A protein surface rich in charged side chains is an awkward thing to bind. Each charge is already well served by water, so a binder that covers it must offer a suitable partner in return, while also finding nonpolar surface to bury. The site considered here, on a nucleotide-binding universal stress protein of the UspA family from Bacillales, poses this problem for a nanobody. Nothing here is measured: all structures and effects on binding are model predictions.

Target sequence: MGAYKNILLGVDVHGPEGNKPFQQACAYARDHDATLHIATVLNTKGASTQERMDPKLKELKRQAYEILEDYQQQAKEKGVSHVKMILDTGSPKARITRHLVPEYDIDLVVVGATQGNKLENILLGSDAEGIIREAKCDVLTVRE

Starting nanobody: EVQLVESGGGLVQAGGSLRLSCVASGITDWDYWVAWYRQPPGNERDWVATIGPRNDSYADSVKGRFTVSRDNAKNTLYLQMNSLEPEDTATYYCWDMIDDIWGQGTLVTVSS

In silico complex, binder last:
């Protein structure tokens, strides 16, 4: 099959330090000369329109962009030539699989998973399983 | 409410220069996370440049030719475009990334 061209990494509000999915996404992006899309989805499921427009959400967006900028800078330092930041809002699984993947022609999604034989992994595995089930592209799960 | 209005577009010869303006009205935190995008005819909207809190960033295709700046007293962003090429022909938009508000765009046509 052909090389990956557009890779998506979903991140939460924690920075890139010690983030194994981030390290793997960078390695794949380098190896394939792909564009790395680093995305975070602020969960607004169930929020009213007014709540999504309030100043607290604006501050969360600023903080998210600062974190994404840190990811972008570190990806460039690791030799990734093309890095984009994406901030989205809504239901994270749905936004990733139904909107971000088709919008950016994503052919690889990188997700993290909890280490294999713990109860916490079952919950994270369900999130990763949902992405694997619904995404119309390859999915790489990375154990932390 | 926040409204963004782009201006300064027009017809220019290849090798020429234009300066686009994006004027914000309404109450906004008009400091950082504001971007310029462009949509070439028949194509998708492409990122051009972003004003960030520590650094301004540019797409590779415009680096060295385009410069972003702002005048906070006037709530105005500028995109200085030098050494224009026909491939720069597009409708240019400014985007307030925090409020998620786009302007209506201004058309730039670069003739060969």
């Amino acid at each position: 099959m052909g090389a990956y061209k557009n890779i998506l990494l979903g991140v939460d509000v924690h920075g890139p330090e010690g983030n194994k999915p981030f390290q793997q996404a960078c390695a794949y992006a380098r190896d394939h000369d792909a564009t790395l899309h680093i995305a975070t989805v602020l969960n607004t499921k169930g929020a009213s329109t007014q709540e999504r427009m309030d100043p607290k959400l604006k501050e969360l967006k600023r903080q998210a962009y600062e974190i994404l900028e840190d990811y972008q800078q570190q990806a460039k330092e690791k030799g990734v030539s093309h890095v984009k930041m994406i901030l989205d809002t809504g239901s994270p699984k749905a936004r990733i699989t139904r909107h971000l993947v088709p919008e950016y022609d994503i052919d690889l999604v990188v997700v993290g998973a909890t280490q294999g034989n713990k109860l916490e992994n079952i919950l994270l595995g369900s999130d990763a399983e949902g992405i694997i089930r619904e995404a119309k592209c390859d999915v790489l799960t990375v154990r932390e | 409410e926040v409204q963004l209005v782009e201006s300064g577009g027009g017809l220019v010869q290849a090798g020429g220069s234009l300066r686009l303006s994006c004027v914000a009205s309404g109450i906004t935190d008009w400091d950082y996370w504001v971007a310029w995008y462009r949509q070439p005819p028949g194509n998708e909207r492409d990122w051009v440049a972003t004003i960030g809190p520590r650094n301004d960033s540019y797409a590779d295709s415009v680096k060295g030719r385009f410069t972003v700046s702002r005048d906070n007293a006037k709530n105005t962003l500028y995109l200085q475009m030098n050494s224009l090429e026909p491939e720069d022909t597009a409708t240019y938009y400014c985007w307030d990334m925090i409020d998620d508000i786009w302007g209506q765009g201004t058309l730039v046509t670069v003739s060969s």

Residues are numbered sequentially along each chain, not by an antibody convention. The site centres on a target helix that carries positive Lys58, Lys61 and Arg62, aromatic Tyr65, and negative Glu66, Glu69 and Asp70. At the start, the binder's Asp29, Arg54 and Asp99 pair with opposite charges, while its Trp33, Met97 and Ile98 gather around Tyr65. Each trial edits the parent sequence, the best design up to that point.

## Trial 1: CDR1 and CDR2

The variant carrying W33M and S57D is predicted to bind tighter than the parent sequence. Binder Met33 keeps the contact with target Tyr65 but gives up those that tryptophan makes with Glu66 and Glu69. Where Ser57 has no steady partner, Asp57 accepts a hydrogen bond from target Gln72 and forms a salt bridge with Lys76. Binder residues 53 to 55 also gain contacts with Glu69. This anchoring of CDR2 plausibly explains the gain, though neither edit is tested alone. Both are kept.

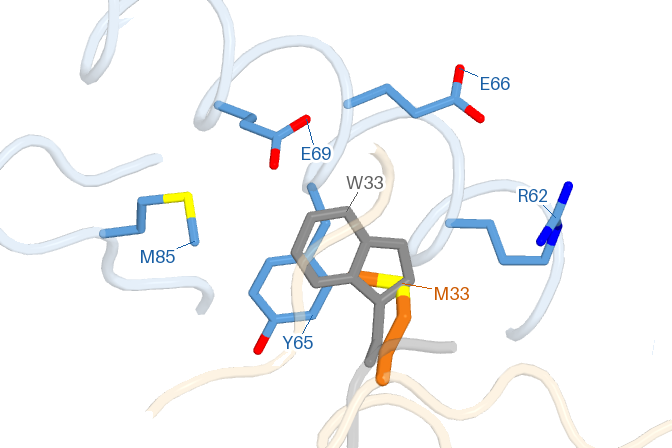
W33M near target Tyr65, Glu66 and Glu69, with the old side chain gray, the new one orange and target residues blue. Only one of the repeated predictions is pictured each time, with dashes for its possible hydrogen bonds; the description keeps to bonds found in a majority of the models.

## Trial 2: All three loops

With D31L, R54K, N55G and D99E introduced, predicted affinity holds about steady. Binder Leu31 forfeits aspartate's salt bridge to target Arg62. Lys54 retains the bridge to Asp70 but not that to Glu69, which Gly55 only grazes. Meanwhile, Glu99 both pairs with and lies against target Lys58, and Met33 gains contact with Glu69 and Met85. Gains and losses may cancel, and the parent sequence stands.

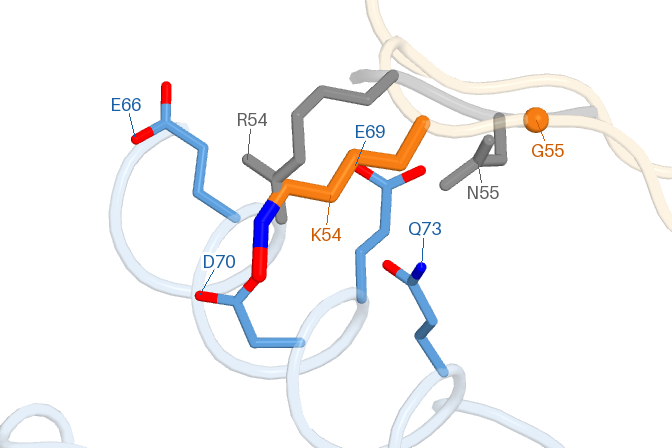
R54K and N55G beside target Glu66, Glu69, Asp70 and Gln73.

## Trial 3: Positions 54 and 57

In this binder, R54N with D57E sharply reduces predicted binding, and the model cannot place the variant reliably. In the parent sequence, Arg54 pairs with target Glu69 and Asp70, which neutral asparagine cannot do. Glu57 preserves its charge but lengthens the side chain facing Gln72 and Lys76. The lost positive charge is a reasonable suspect, and the pair is discarded.

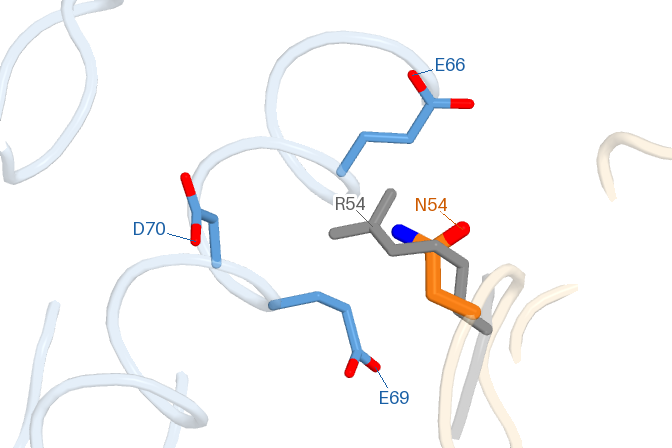
R54N near target Glu66, Glu69 and Asp70.

## Trial 4: Glycine and valine in CDR2

According to the model, R54G with D57V likely diminishes binding greatly, leaving no dependable bound arrangement. Glycine has no side chain to offer target Glu69 and Asp70, and valine can neither hydrogen-bond to Gln72 nor pair with Lys76. CDR2 thus probably loses both of its charged anchors, and neither edit is kept.

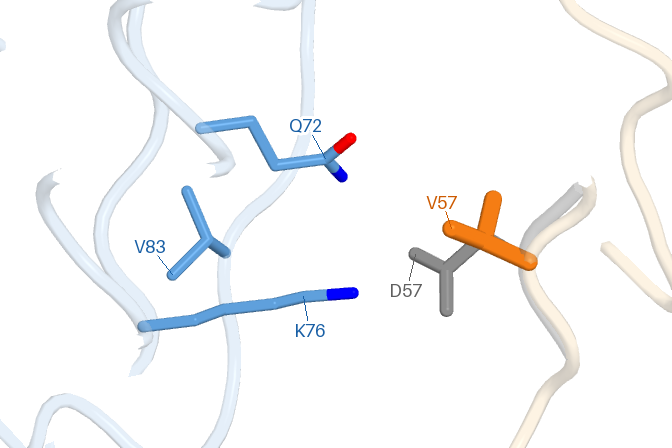
D57V, laid onto the parent's pose, near target Gln72, Lys76 and Val83.

## Trial 5: CDR2 and CDR3

P53N, N55F, D57N and I98T together are expected to weaken binding severely and are rejected. With no trustworthy complex, only the old contacts offer guidance. Binder Pro53 and Ile98 supply nonpolar surface around target Tyr65, and both become polar. Asn57 lacks the charge that complements Lys76, and Phe55 adds bulk beside Glu69. Any of these could contribute.

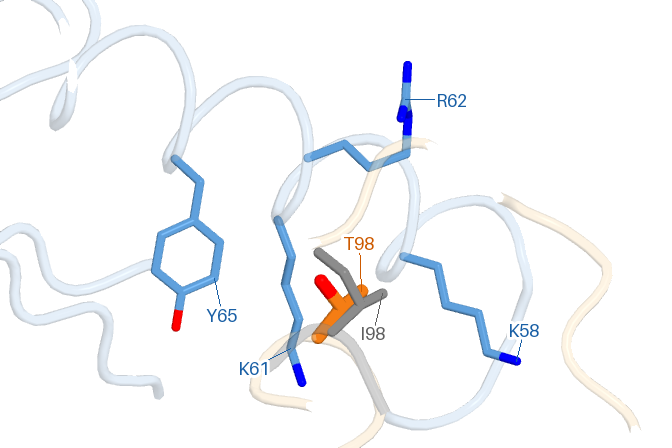
I98T, laid onto the parent's pose, among target Lys58, Lys61, Arg62 and Tyr65.

## Trial 6: Positions 53 and 99

Relative to the parent sequence, P53L with D99E strengthens the predicted association. Binder Leu53 rests against target Tyr65 and Glu66, as proline does, and its backbone now hydrogen-bonds to Glu69. Unlike proline, leucine has a backbone NH to donate. Glu99 keeps the salt bridge to Lys58 and adds close contact, presumably through its extra methylene group. Either may help, and both are carried forward.

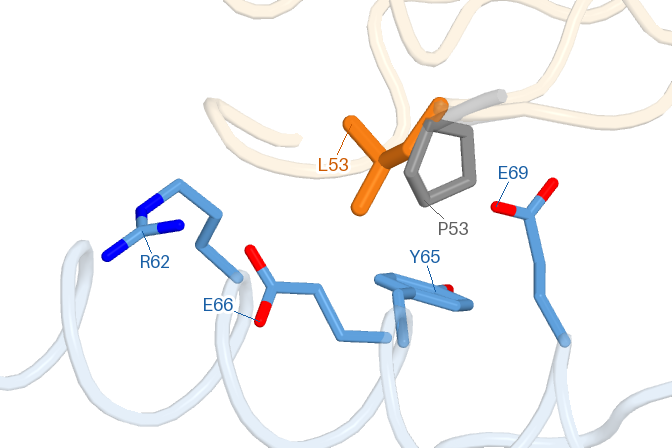
P53L beside target Arg62, Tyr65, Glu66 and Glu69.

## Trial 7: Positions 54 to 57

The variant with R54K, N55L, D56V and D57E is predicted to bind more weakly than the parent sequence. Binder Lys54 keeps the backbone hydrogen bond to target Glu69, but loses arginine's bridge to Asp70 and its bond to the Glu66 backbone. Glu57 still pairs with Lys76 but no longer hydrogen-bonds to Gln72. Leu55 meets Gln73, and position 56 remains without a partner. The added packing apparently fails to repay the lost polar bonds, and the edits are dropped.

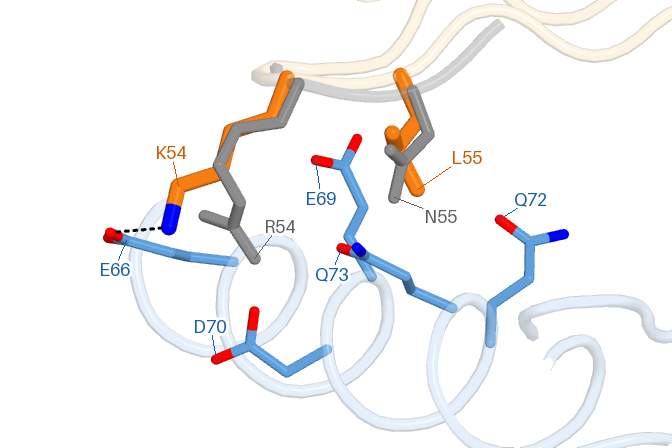
R54K and N55L near target Glu69, Asp70 and Gln73.

## Trial 8: Lysine and threonine in CDR2

With R54K and D57T introduced, predicted affinity falls, and the parent sequence stays. This time binder Lys54 retains the bridge to target Asp70, although the bond to the Glu66 backbone again disappears. Thr57 only brushes Gln72 and Lys76, replacing neither of aspartate's bonds. Since lysine preserves much of its position's role, the missing carboxylate at 57 is the likelier cause.

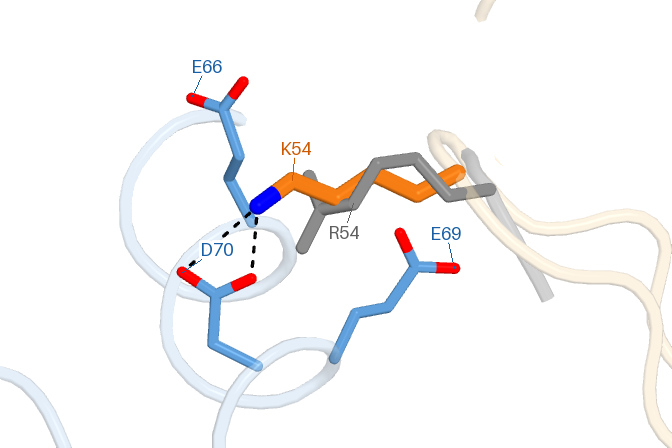
R54K beside target Glu66, Glu69 and Asp70.

## Trial 9: Four hydrophobic or charged positions

In this binder, the combination of M33F, V34M, R54K and I98V boosts predicted binding. Binder Phe33 extends methionine's contact with target Tyr65 across Glu66 and Glu69, while Leu53 loses touch with Tyr65. The smaller Val98 releases Lys61 but stays against Lys58, Arg62 and Tyr65. Lys54 keeps the Asp70 bridge, and position 34 makes no steady contact before or after. Broader coverage by the aromatic ring is a plausible source of the gain. All four edits enter the parent sequence.

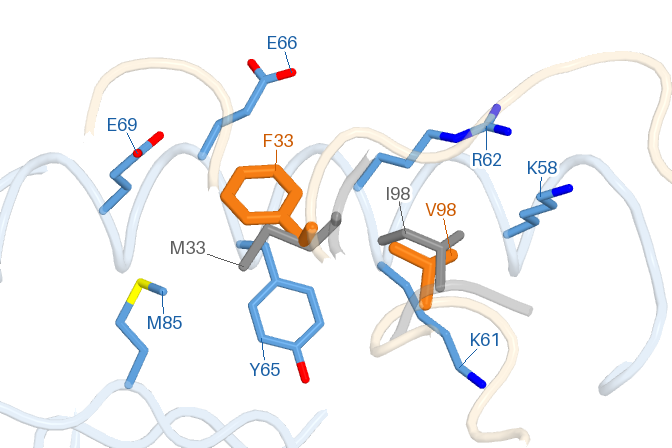
I98V and M33F along target Lys58, Lys61, Arg62, Tyr65, Glu66 and Glu69.

## Trial 10: Positions 31, 50, 53 and 95

The model indicates that D31R, T50S, L53M and W95I together likely diminish binding greatly. Binder Asp31 pairs with target Lys58 and Arg62, whereas arginine shares their charge and finds no partner. Ser50 and Ile95 lose faint contacts with Met85 and Tyr65, respectively, and binder Asp60 loses its hydrogen bond to His82. Met53 reproduces leucine's contacts, and Asn55 gains a bond to the Glu69 backbone. Charge reversal seems the most likely liability, and the set is discarded.

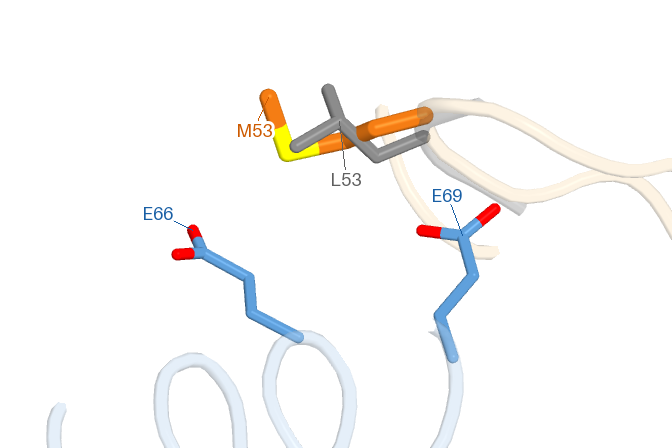
L53M next to target Glu66 and Glu69.

## Trial 11: Positions 31 and 52

D31Y with G52P is expected to weaken binding drastically, and the model settles on no reliable complex. Tyrosine removes the binder's charge facing target Lys58 and Arg62. Gly52 only skims Glu69, but proline would restrict the backbone just before the residues that hydrogen-bond to it. Because D31L is tolerated in trial 2, distortion of CDR2 may matter too. Neither edit is retained.

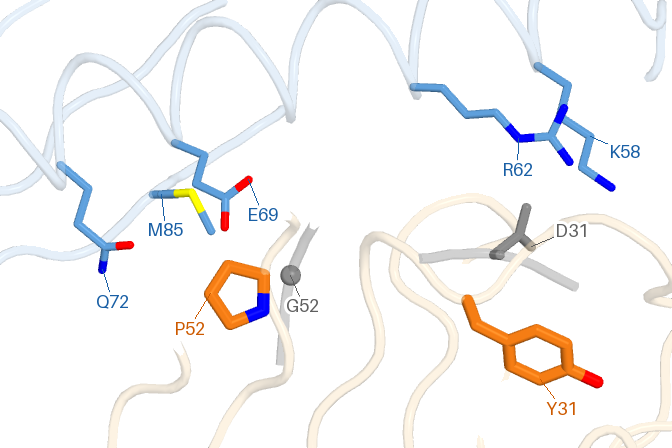
D31Y and G52P, laid onto the parent's pose, near target Lys58, Arg62 and Glu69.

## Trial 12: CDR1 and CDR3

Relative to the parent sequence, D31S, F33L, M97L and E99R greatly weaken the predicted association, leaving the bound position uncertain. Ser31 removes a negative charge facing target Lys58 and Arg62, and Arg99 puts a positive one where glutamate pairs with Lys58. The leucines also reshape the binder's surface against Tyr65. Electrostatic mismatch is a plausible explanation, and the edits are set aside.

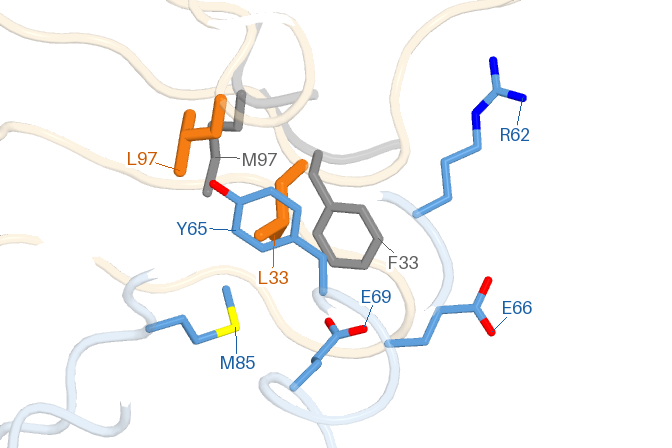
F33L and M97L, laid onto the parent's pose, around target Tyr65, Glu66 and Glu69.

## Trial 13: Positions 30, 33, 55 and 56

The variant with W30G, F33W, N55G and D56T is predicted to bind tighter than the parent sequence. Binder Trp33 covers target Arg62 as well as Tyr65 and Glu66, and hydrogen-bonds to Glu69, which phenylalanine's ring cannot do. Gly55 sheds asparagine's packing but keeps the backbone bond to Glu69. Thr56 lightly meets Lys76, and position 30 has no steady contact either way. All four are kept. Tryptophan may drive the gain, a reminder that its removal in trial 1 need not have been the helpful edit.

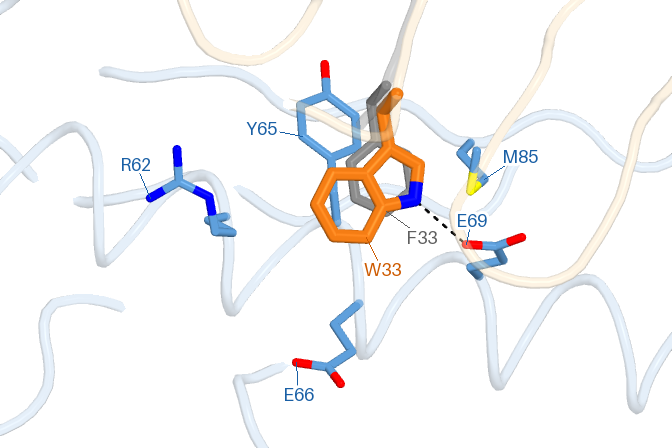
F33W against target Arg62, Tyr65, Glu66 and Glu69.

## Trial 14: Positions 33, 57, 97 and 98

With W33Y, D57Q, M97L and V98Q introduced, predicted affinity falls steeply, and no convincing complex emerges. The binder's Trp33, Met97 and Val98 all touch target Tyr65, so this whole cluster changes at once, with a polar amide replacing valine. Gln57 also gives up the charge facing Lys76. The effects cannot be separated, and none of the edits is kept.

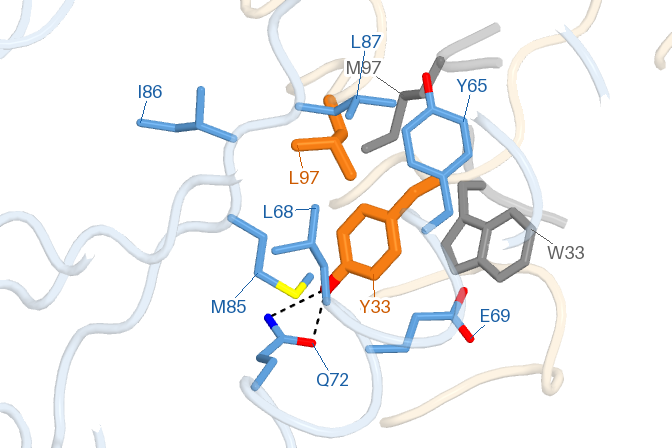
W33Y and M97L near target Tyr65, Leu68, Glu69 and Met85.

## Trial 15: Positions 31, 55, 57 and 100

In this binder, the set D31T, G55R, D57L and D100S strongly reduces predicted binding and is rejected. The model offers no secure placement. Three binder carboxylates vanish: those paired with target Arg62 and Lys76, and one at the fringe of Lys61. Arg55 might seem suited to nearby Glu69, but any benefit is apparently outweighed.

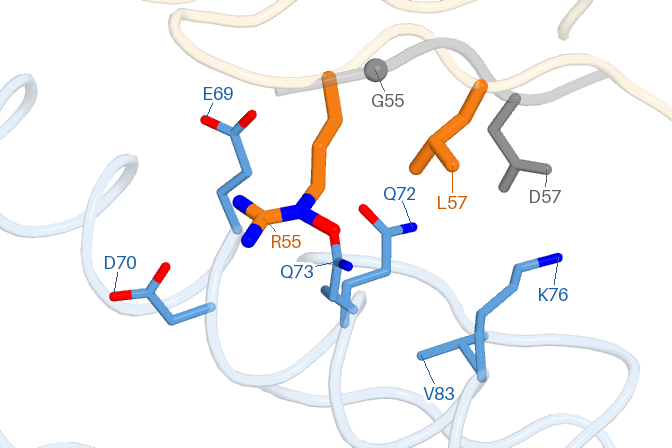
G55R and D57L near target Glu69, Asp70, Gln72 and Lys76.

## Trial 16: Positions 52 and 56

By the model's account, G52R with T56I likely diminishes binding greatly. Binder Arg52 gains a salt bridge to target Glu69, a hydrogen bond to Gln72 and contact with Met85, but brings its charge close to Lys76. Ile56 loses threonine's faint contact. Elsewhere, the binder's Lys54, Gly55 and Asp60 lose their bonds to Asp70, Glu69 and His82, respectively. The bulky arginine seems to make its own contacts at its neighbours' expense, and the pair is dropped.

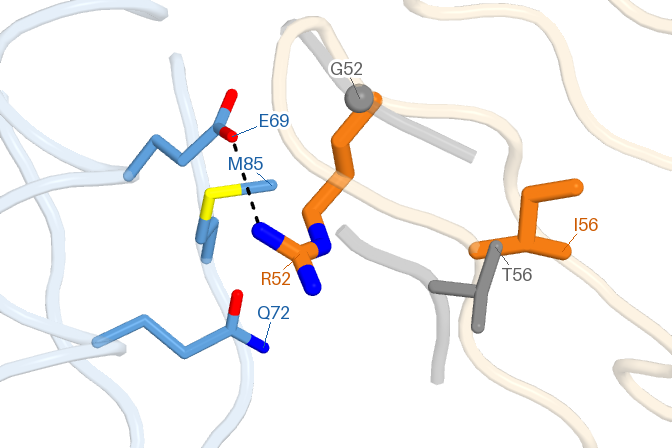
G52R and T56I near target Glu69, Gln72 and Met85.

## Trial 17: Positions 29 and 57

D29E with D57K is expected to weaken binding severely, with no reliable bound structure. Binder Glu29 retains the charge needed for target Arg62, whereas Lys57 puts a positive charge opposite Lys76. Repulsion there is the simpler explanation, and the parent sequence is unchanged.

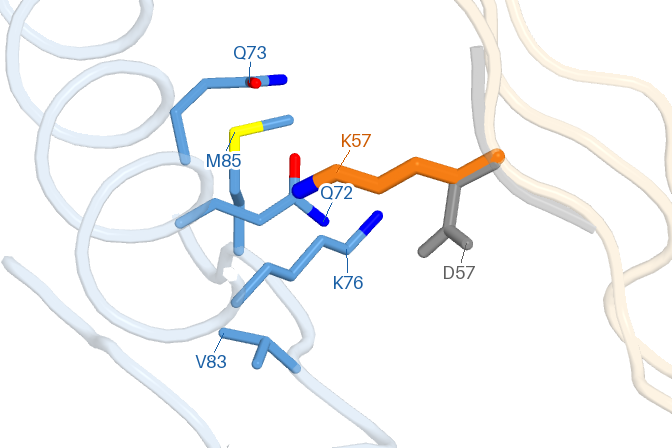
D57K, laid onto the parent's pose, near target Gln72, Gln73 and Lys76.

## What the target asks of a binder

The best design is that of trial 13, predicted to bind far better than the start, with a confidently modelled interface. It carries W30G, V34M, P53L, R54K, N55G, D56T, S57D, I98V and D99E, with tryptophan restored at position 33.

Final sequence: EVQLVESGGGLVQAGGSLRLSCVASGITDGDYWMAWYRQPPGNERDWVATIGLKGTDYADSVKGRFTVSRDNAKNTLYLQMNSLEPEDTATYYCWDMVEDIWGQGTLVTVSS

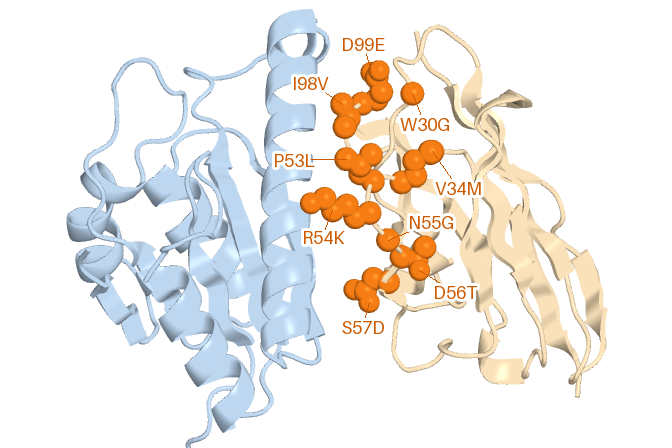
The final complex, with the target pale blue, the binder pale orange and side chains that differ from the start as orange spheres.

The predictions favor a nonpolar centre surrounded by matched charges. Binder Trp33, Met97 and Val98 cover target Tyr65, with the tryptophan also bonding to Glu69. Acidic residues at binder positions 29, 31 and 99 complement Arg62 and Lys58. In the framework, Trp47 and Asp60 meet target Lys84 and His82.

In CDR2, the predictions favor glycine at 52, leucine at 53, and a backbone from 53 to 55 that can hydrogen-bond to Glu69. Position 54 suits lysine or arginine, facing Asp70. Position 57 suits aspartate, which engages both Gln72 and Lys76; every variant replacing it fares worse, although each also carries other edits.

The changes to avoid, by these predictions, are positive charges facing Lys58, Arg62 or Lys76, loss of charge at binder positions 54 and 57, polar replacements at 98, and a bulky or rigid residue at 52.